# Mutating a helical minibinder against GrpE

A tryptophan, the only one in the target sequence, marks one end of a largely hydrophobic, helical site on protein GrpE from Candidatus Levybacteria. The starting minibinder lay along this site with two helices joined by a loop. None of these binders was made or assayed, so structures and binding effects alike are predictions.

Target: MKKNDKKIEKQETELENQLKRALADYQNLEKRIAQEKSSWIKTSNKDLILRLLPGIDSLLLAEKHTHDAGVKISIDQMLTILKNEGVEKIDTIDRNFDPHLMEAVSTKPGEEGKVVEEVKAGYTLAGSALRPAQVIVGRKD

Starting binder: SAIGYVEDFLDFIHDVIEEAHALLDYVEDGEEDIDEDDRRIAARSIRRHIRLLRRLRRIGRAILRRLRQ

The predicted pose of the binder on its target:
């Protein structure tokens, strides 16, 4: 009976293929879970904060055009809320230029290597640059 | 204009709040073998961020009312 031996071998090969498929399905599931967990953590922190920054830029422009003390107080409240979440505005005016936190977009007369003007606000998250500040740096003539 | 800039902020924060709610729904209602402790931690973090975004929106609305006086 060679037919019975071939039938048993076919059944064993089919079971091996089913096991390989189940193992591959399990491995794919584990990979998907890890990717989804990373996405949840990543999106709930850095990504949401990054998406907020252009809106804060618009508010800073509003304050710049009004010079209203009440508007400034309200924006300072927003910055305090963000600071409690670990998002801090980079200090620029009269500080030394720091290429890790700042991008020099031009120069003008002033104290060499000092920031003279802030063109666009920069922010850190937990001490690391989230977006560099854009500044004008002083240059001795 | 200053009013236009504040309106831009309010439109923007509205979109961010909507995206945060969509993420929360995904985390809470998603079908999966995701660990319940990780799900709970993520959901709590997203809810905290939504509360903070709503505070910022309230401040923006107050600025807009002040400018429209």
């Amino acid at each position: 009976m060679k037919k019975n031996d071939k039938k048993i071998e076919k059944q064993e090969t089919e079971l091996e293929n089913q096991l390989k498929r189940a193992l591959a399905d399990y491995q794919n599931l584990e990979k998907r879970i890890a990717q989804e967990k990373s996405s949840w953590i990543k999106t709930s922190n850095k990504d949401l904060i990054l998406r907020l920054l252009p809106g804060i830029d618009s508010l800073l422009l509003a304050e710049k055009h009004t010079h209203d003390a009440g508007v400034k107080i309200s924006i300072d409240q927003m910055l305090t809320i963000l600071k409690n979440e670990g998002v801090e505005k980079i200090d620029t005016i009269d500080r030394n230029f720091d290429p890790h936190l700042m991008e020099a977009v031009s120069t003008k007369p002033g104290e060499e290597g000092k920031v003279v003007e802030e063109v666009k606000a920069g922010y850190t998250l937990a001490g690391s640059a989230l977006r560099p500040a854009q500044v004008i740096v002083g240059r001795k003539d | 204009s200053a009013i236009g800039y504040v309106e831009d902020f309010l439109d923007f924060i509205h979109d961010v709040i909507e995206e945060a709610h969509a993420l929360l729904d995904y985390v809470e209602d998603g079908e999966e073998d995701i660990d319940e402790d990780d799900r709970r931690i993520a959901a709590r973090s997203i809810r905290r961020h939504i509360r903070l975004l709503r505070r910022l929106r309230r401040i923006g609305r107050a600025i807009l009312r002040r400018l429209r006086q």

Each step was compared with the parent sequence, the best design up to that point, and its mutations were carried forward only if it did better.

## Step 1: R39I

R39I seemed not to matter for predicted binding. Neither arginine nor isoleucine at this position on the binder's second helix made steady contact with the target.

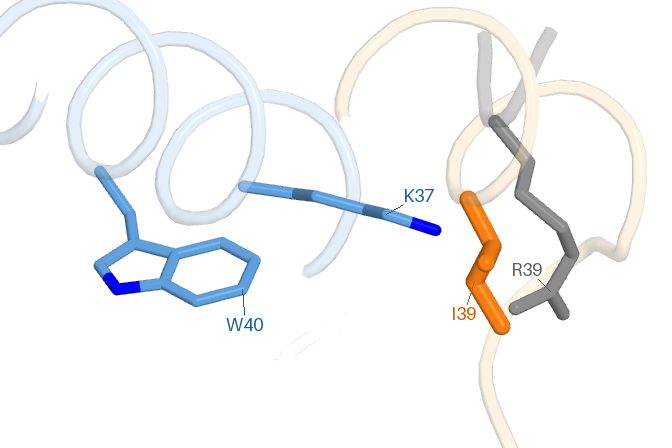
R39I near target K37 and W40, with the old side chain gray, the new one orange and target residues blue. These views use one predicted model apiece and draw its polar contacts as dashes; the text follows the consensus of the predictions, so the two can differ.

## Step 2: E19N

With E19N, the modelled binder held the target about as firmly. On the first helix, a salt bridge to target R51 gave way to a glancing contact, suggesting that the charge pair contributed little.

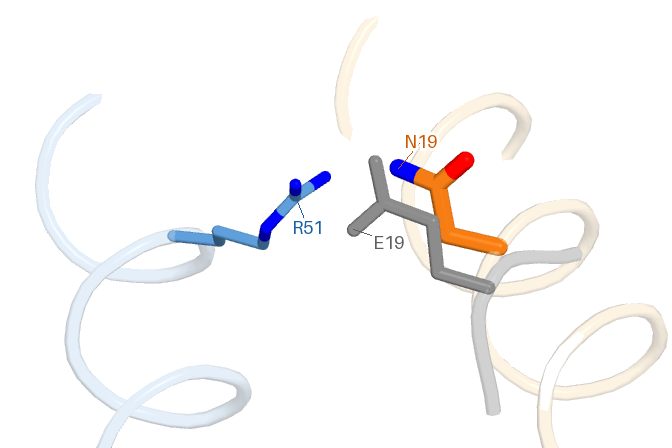
E19N beside target R51.

## Step 3: V27E

V27E yielded a binder predicted to grip about as firmly as the parent sequence. The first-helix valine had no steady partner, while glutamate formed a salt bridge with target K37. Exposed charge pairs compete with water, which may have limited the benefit.

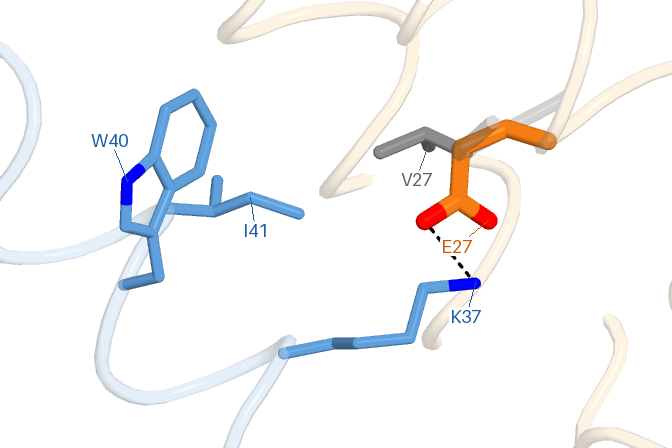
V27E with target K37, W40 and I41.

## Step 4: I34K

I34K appeared to leave computed binding unchanged. Neither side chain at this loop position engaged the target steadily.

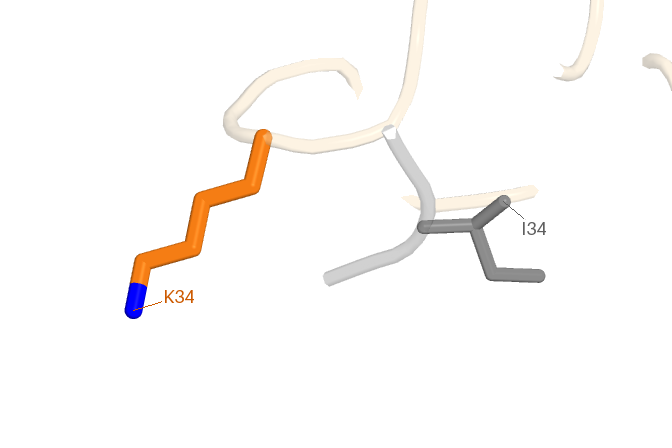
I34K, with the old binder laid onto the new pose and no target residue close enough to draw.

## Step 5: R39M

With R39M, the predicted hold stayed about the same. Like arginine and isoleucine, methionine found no lasting partner on the target.

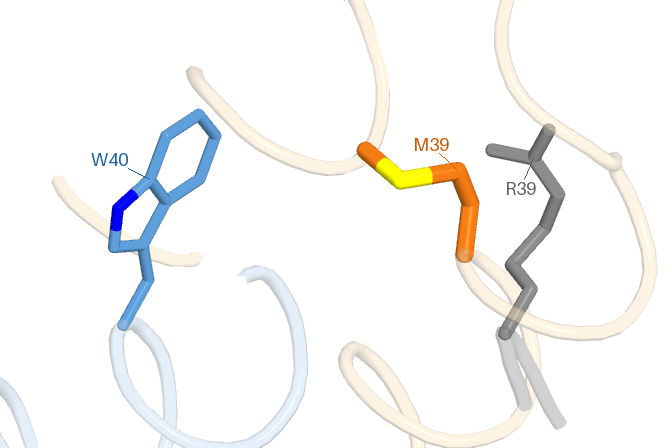
R39M near target W40.

## Step 6: I34A+H49R+L56D

I34A+H49R+L56D yielded a far weaker predicted binder that could not be placed on the target with confidence. In the parent sequence, H49 had rested on target N45 and L48, and L56 on target L52, M78 and I81, while I34 had no steady contact. Burying aspartate in that hydrophobic patch was a plausible cause, though no mutation was tested alone.

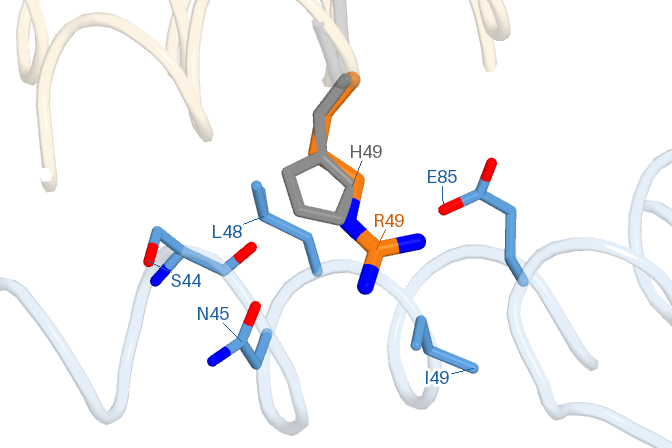
H49R laid onto the earlier design's pose, with target S44, N45, L48, I49 and E85.

## Step 7: E32Q

E32Q seemed to make no difference to predicted binding. It removed a charge from the loop, where neither residue kept contact with the target.

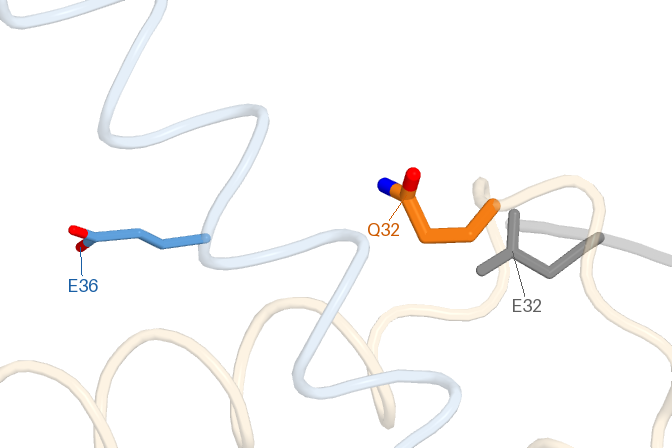
E32Q near target E36.

## Step 8: I59T+G60I

With I59T+G60I, the modelled binder held on about as firmly. On the second helix, threonine kept target S74 and M78 but lost Q77, and isoleucine reached target L59 where glycine had only grazed M78. Binder Y5 meanwhile lost target L61, A62 and H65, so gains and losses may have cancelled.

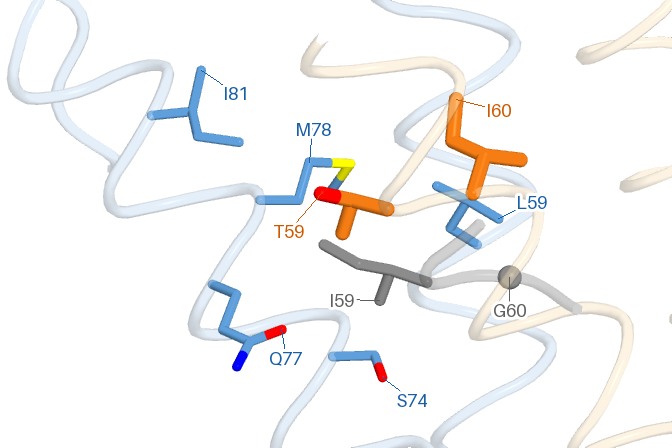
I59T+G60I with target L59, S74, Q77, M78 and I81.

## Step 9: L56M+I59V+R66W

L56M+I59V+R66W yielded a binder predicted to grip less firmly than the parent sequence. Methionine traded target I81 for L82, and the smaller valine lost target Q77. Tryptophan replaced arginine's salt bridge to target D68 with a hydrogen bond and gave up its packing on D68 and G70. A looser fit along the second helix could explain the decline, but no single mutation could be blamed.

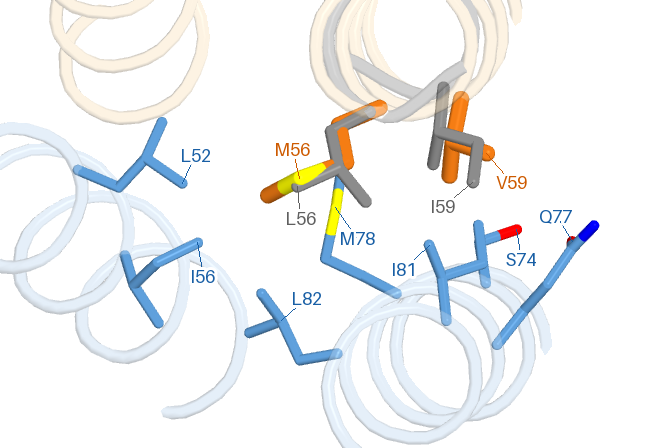
L56M+I59V with target L52, M78, I81 and L82 among the surrounding residues.

## Step 10: L23Y+E31M

L23Y+E31M seemed to help predicted binding, and the variant became the parent sequence. On the first helix, tyrosine lay against target W40 as leucine had, and loop position 31 had no steady partner before or after. The contacts did not explain the gain.

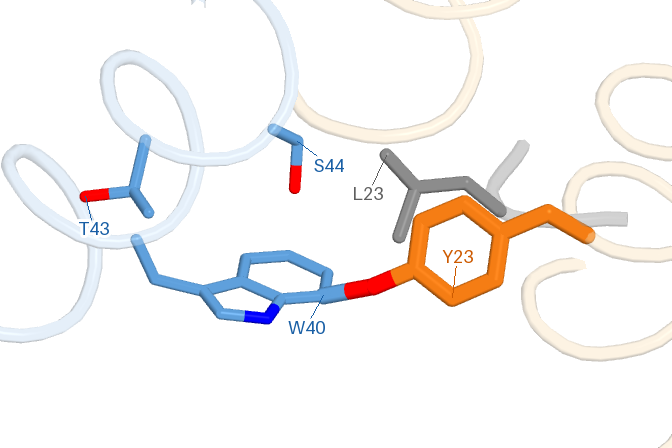
L23Y with target W40, T43 and S44.

## Step 11: Y23W+R55S+I59L

With Y23W+R55S+I59L, the modelled binder held the target less firmly. Tryptophan still met target W40, but serine only brushed target I81, which arginine had packed against. Leucine kept target Q77 and M78 while losing S74. Thinner second-helix packing may have been the cost, although the three effects were not separated.

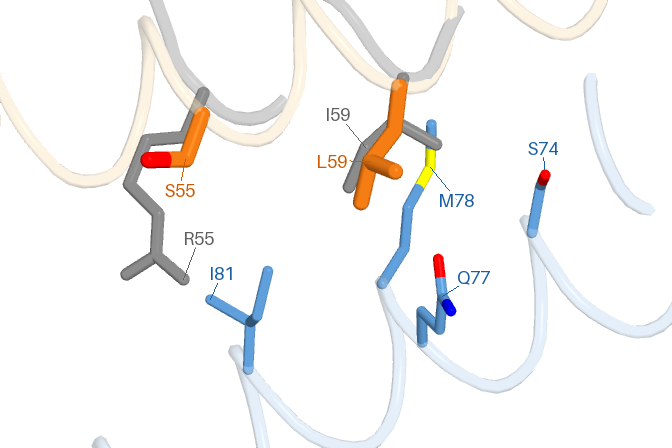
R55S+I59L with target S74, Q77, M78 and I81.

## Step 12: F9Y+Y23L+D38R

F9Y+Y23L+D38R yielded a predicted grip much like that of the parent sequence. On the first helix, Y9 kept target G55 and L59 and exchanged M78 for I56, while the restored L23 touched target K37 and I41 as well as W40. R38 lost the salt bridge that aspartate had made with target K37. These shifts may have offset one another.

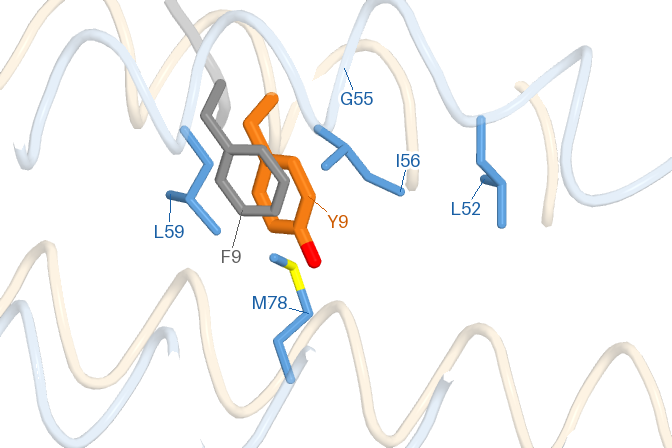
F9Y with target L52, G55, I56, L59 and M78.

## Step 13: Y23K

Y23K appeared to strengthen predicted binding and was carried forward. Tyrosine had packed only on target W40. Lysine added target S44 and L48 and formed a hydrogen bond to the S44 backbone. Its flexible hydrocarbon stem and polar tip probably suited this mixed surface. Nearby, binder A20 gained target L48 and binder Y26 gained target W40, though binder D38 lost its bridge to target K37.

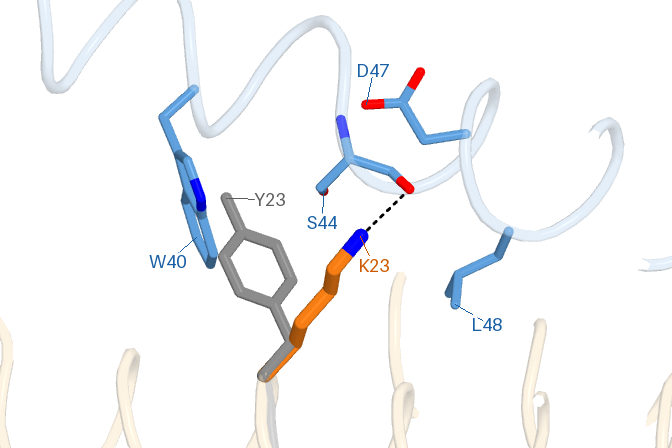
Y23K with target W40, S44, D47 and L48, the old binder laid onto the new pose.

## Step 14: M31I+E32D

With M31I+E32D, the computed hold was about as firm. By now M31 lay on target K37, W40 and I41, and E32 made a backbone hydrogen bond with target K37. Both replacements lost these contacts, and binder K23 lost target S44, suggesting that none was essential.

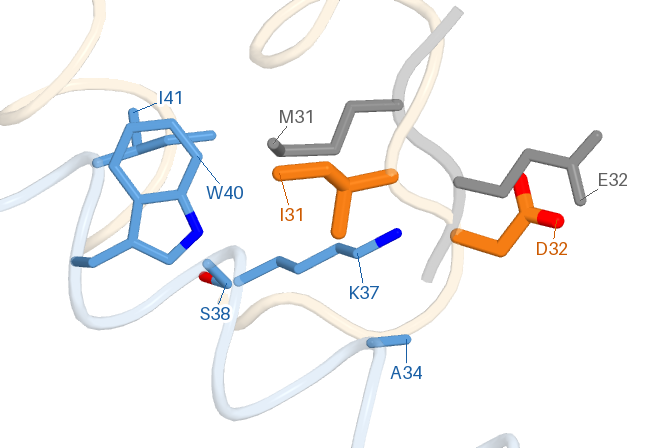
M31I+E32D near target K37, S38, W40 and I41.

## Step 15: E19Y

E19Y yielded a binder predicted to grip more firmly, and it became the parent sequence. Glutamate had packed on target L48 and R51, with a salt bridge to the latter. Tyrosine gave up the bridge, kept the packing, and added both packing and a hydrogen bond with target D47. Binder K23 also gained a salt bridge to D47. Since asparagine had brought no benefit here, the ring's broad surface probably mattered more than the loss of charge.

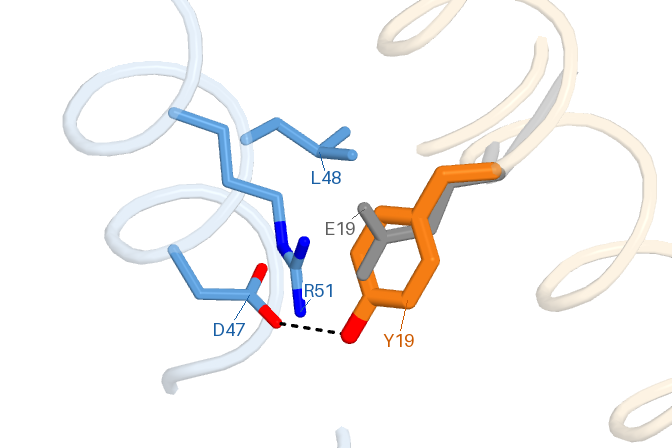
E19Y with target D47, L48 and R51.

## Step 16: F12N+L53F+R66Y

F12N+L53F+R66Y seemed to improve predicted binding, and all three were kept. On the first helix, F12 had covered target P54 and G55; asparagine stayed on G55 and formed hydrogen bonds to the backbone of target R51 and G55. Glycine leaves the backbone accessible, which may suit a short polar partner.

On the second helix, L53 had hardly reached target L52, whereas phenylalanine packed on target L48, I49 and L52, apparently filling hydrophobic space. Y66 exchanged the salt bridge with target D68 for a hydrogen bond, kept packing on D68 and G70, and added V71. The credit could not be divided among them.

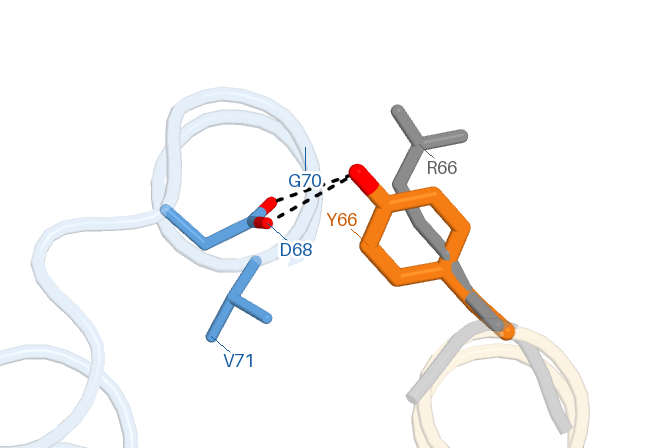
R66Y with target D68, G70 and V71.

## Step 17: I63S

With I63S, the modelled binder held the target about as firmly. Isoleucine had packed on target S74, while serine only skimmed S74 and V71, so bulk at this second-helix position seemed dispensable.

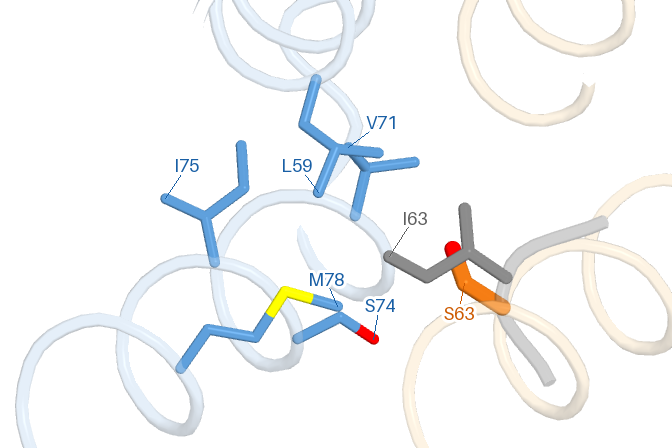
I63S near target L59, V71, S74, I75 and M78.

## Step 18: Y5F+Y19F+A20L

Y5F+Y19F+A20L yielded about the same predicted grip as the parent sequence. F5 kept target L61, A62 and H65 and added S58, and L20 met target L48 as alanine had. F19 stayed on target L48 and R51, but both it and binder K23 lost target D47. The D47 bonds may therefore have been optional, unless other contacts compensated.

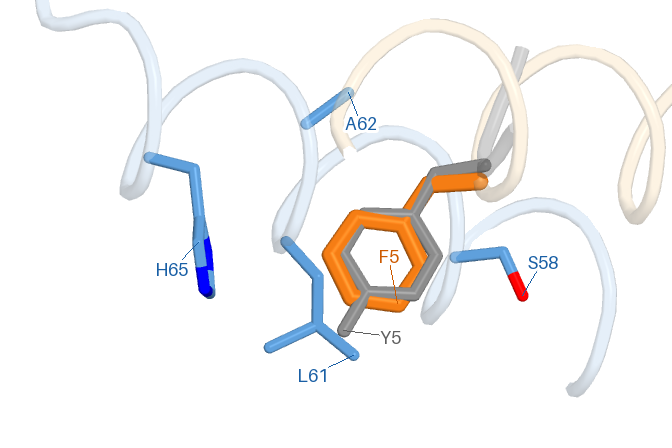
Y5F with target S58, L61, A62 and H65.

## What the predictions favored on this target

The best design came from step 16 and differed from the start by F12N+E19Y+L23K+E31M+L53F+R66Y. It was predicted to bind far better, with a confidently modelled interface.

Final binder: SAIGYVEDFLDNIHDVIEYAHAKLDYVEDGMEDIDEDDRRIAARSIRRHIRLFRRLRRIGRAILRYLRQ

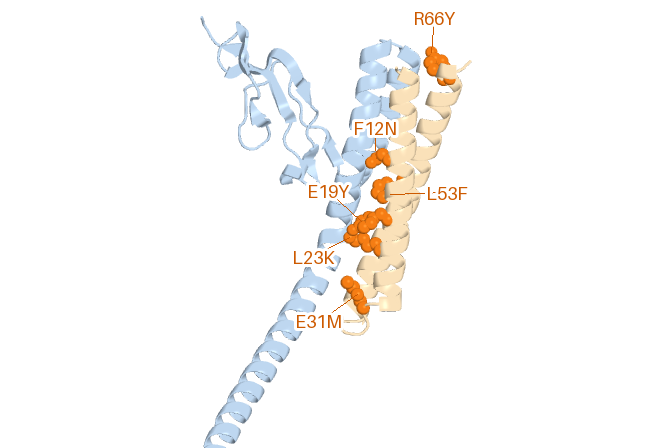
The final complex, with the target pale blue, the binder pale orange and side chains that differ from the start as orange spheres.

The predictions favored a hydrophobic center, with binder F9, I13, F53, L56 and I59 covering target L48, I49, L52, I56, L59, M78, I81 and L82. At the tryptophan end, the two gains traceable to single mutations were lysine at binder position 23, reaching from target W40 to L48, and tyrosine at 19, against target D47, L48 and R51. Phenylalanine at 19 was tolerated in combination.

Binder N12 against the target backbone and Y66 near target D68 were favored as a set with F53. An aromatic ring at binder position 5 covered target L61, A62 and H65. Binder positions 32, 34, 39 and 63 tolerated the single substitutions tried, and making or breaking a peripheral salt bridge alone changed little.

The combinations to avoid were those that put charge at binder positions 49 and 56, or thinned second-helix packing at 55, 59 and 66. Because those mutations came in groups, the warning applied more securely to the region than to any one residue.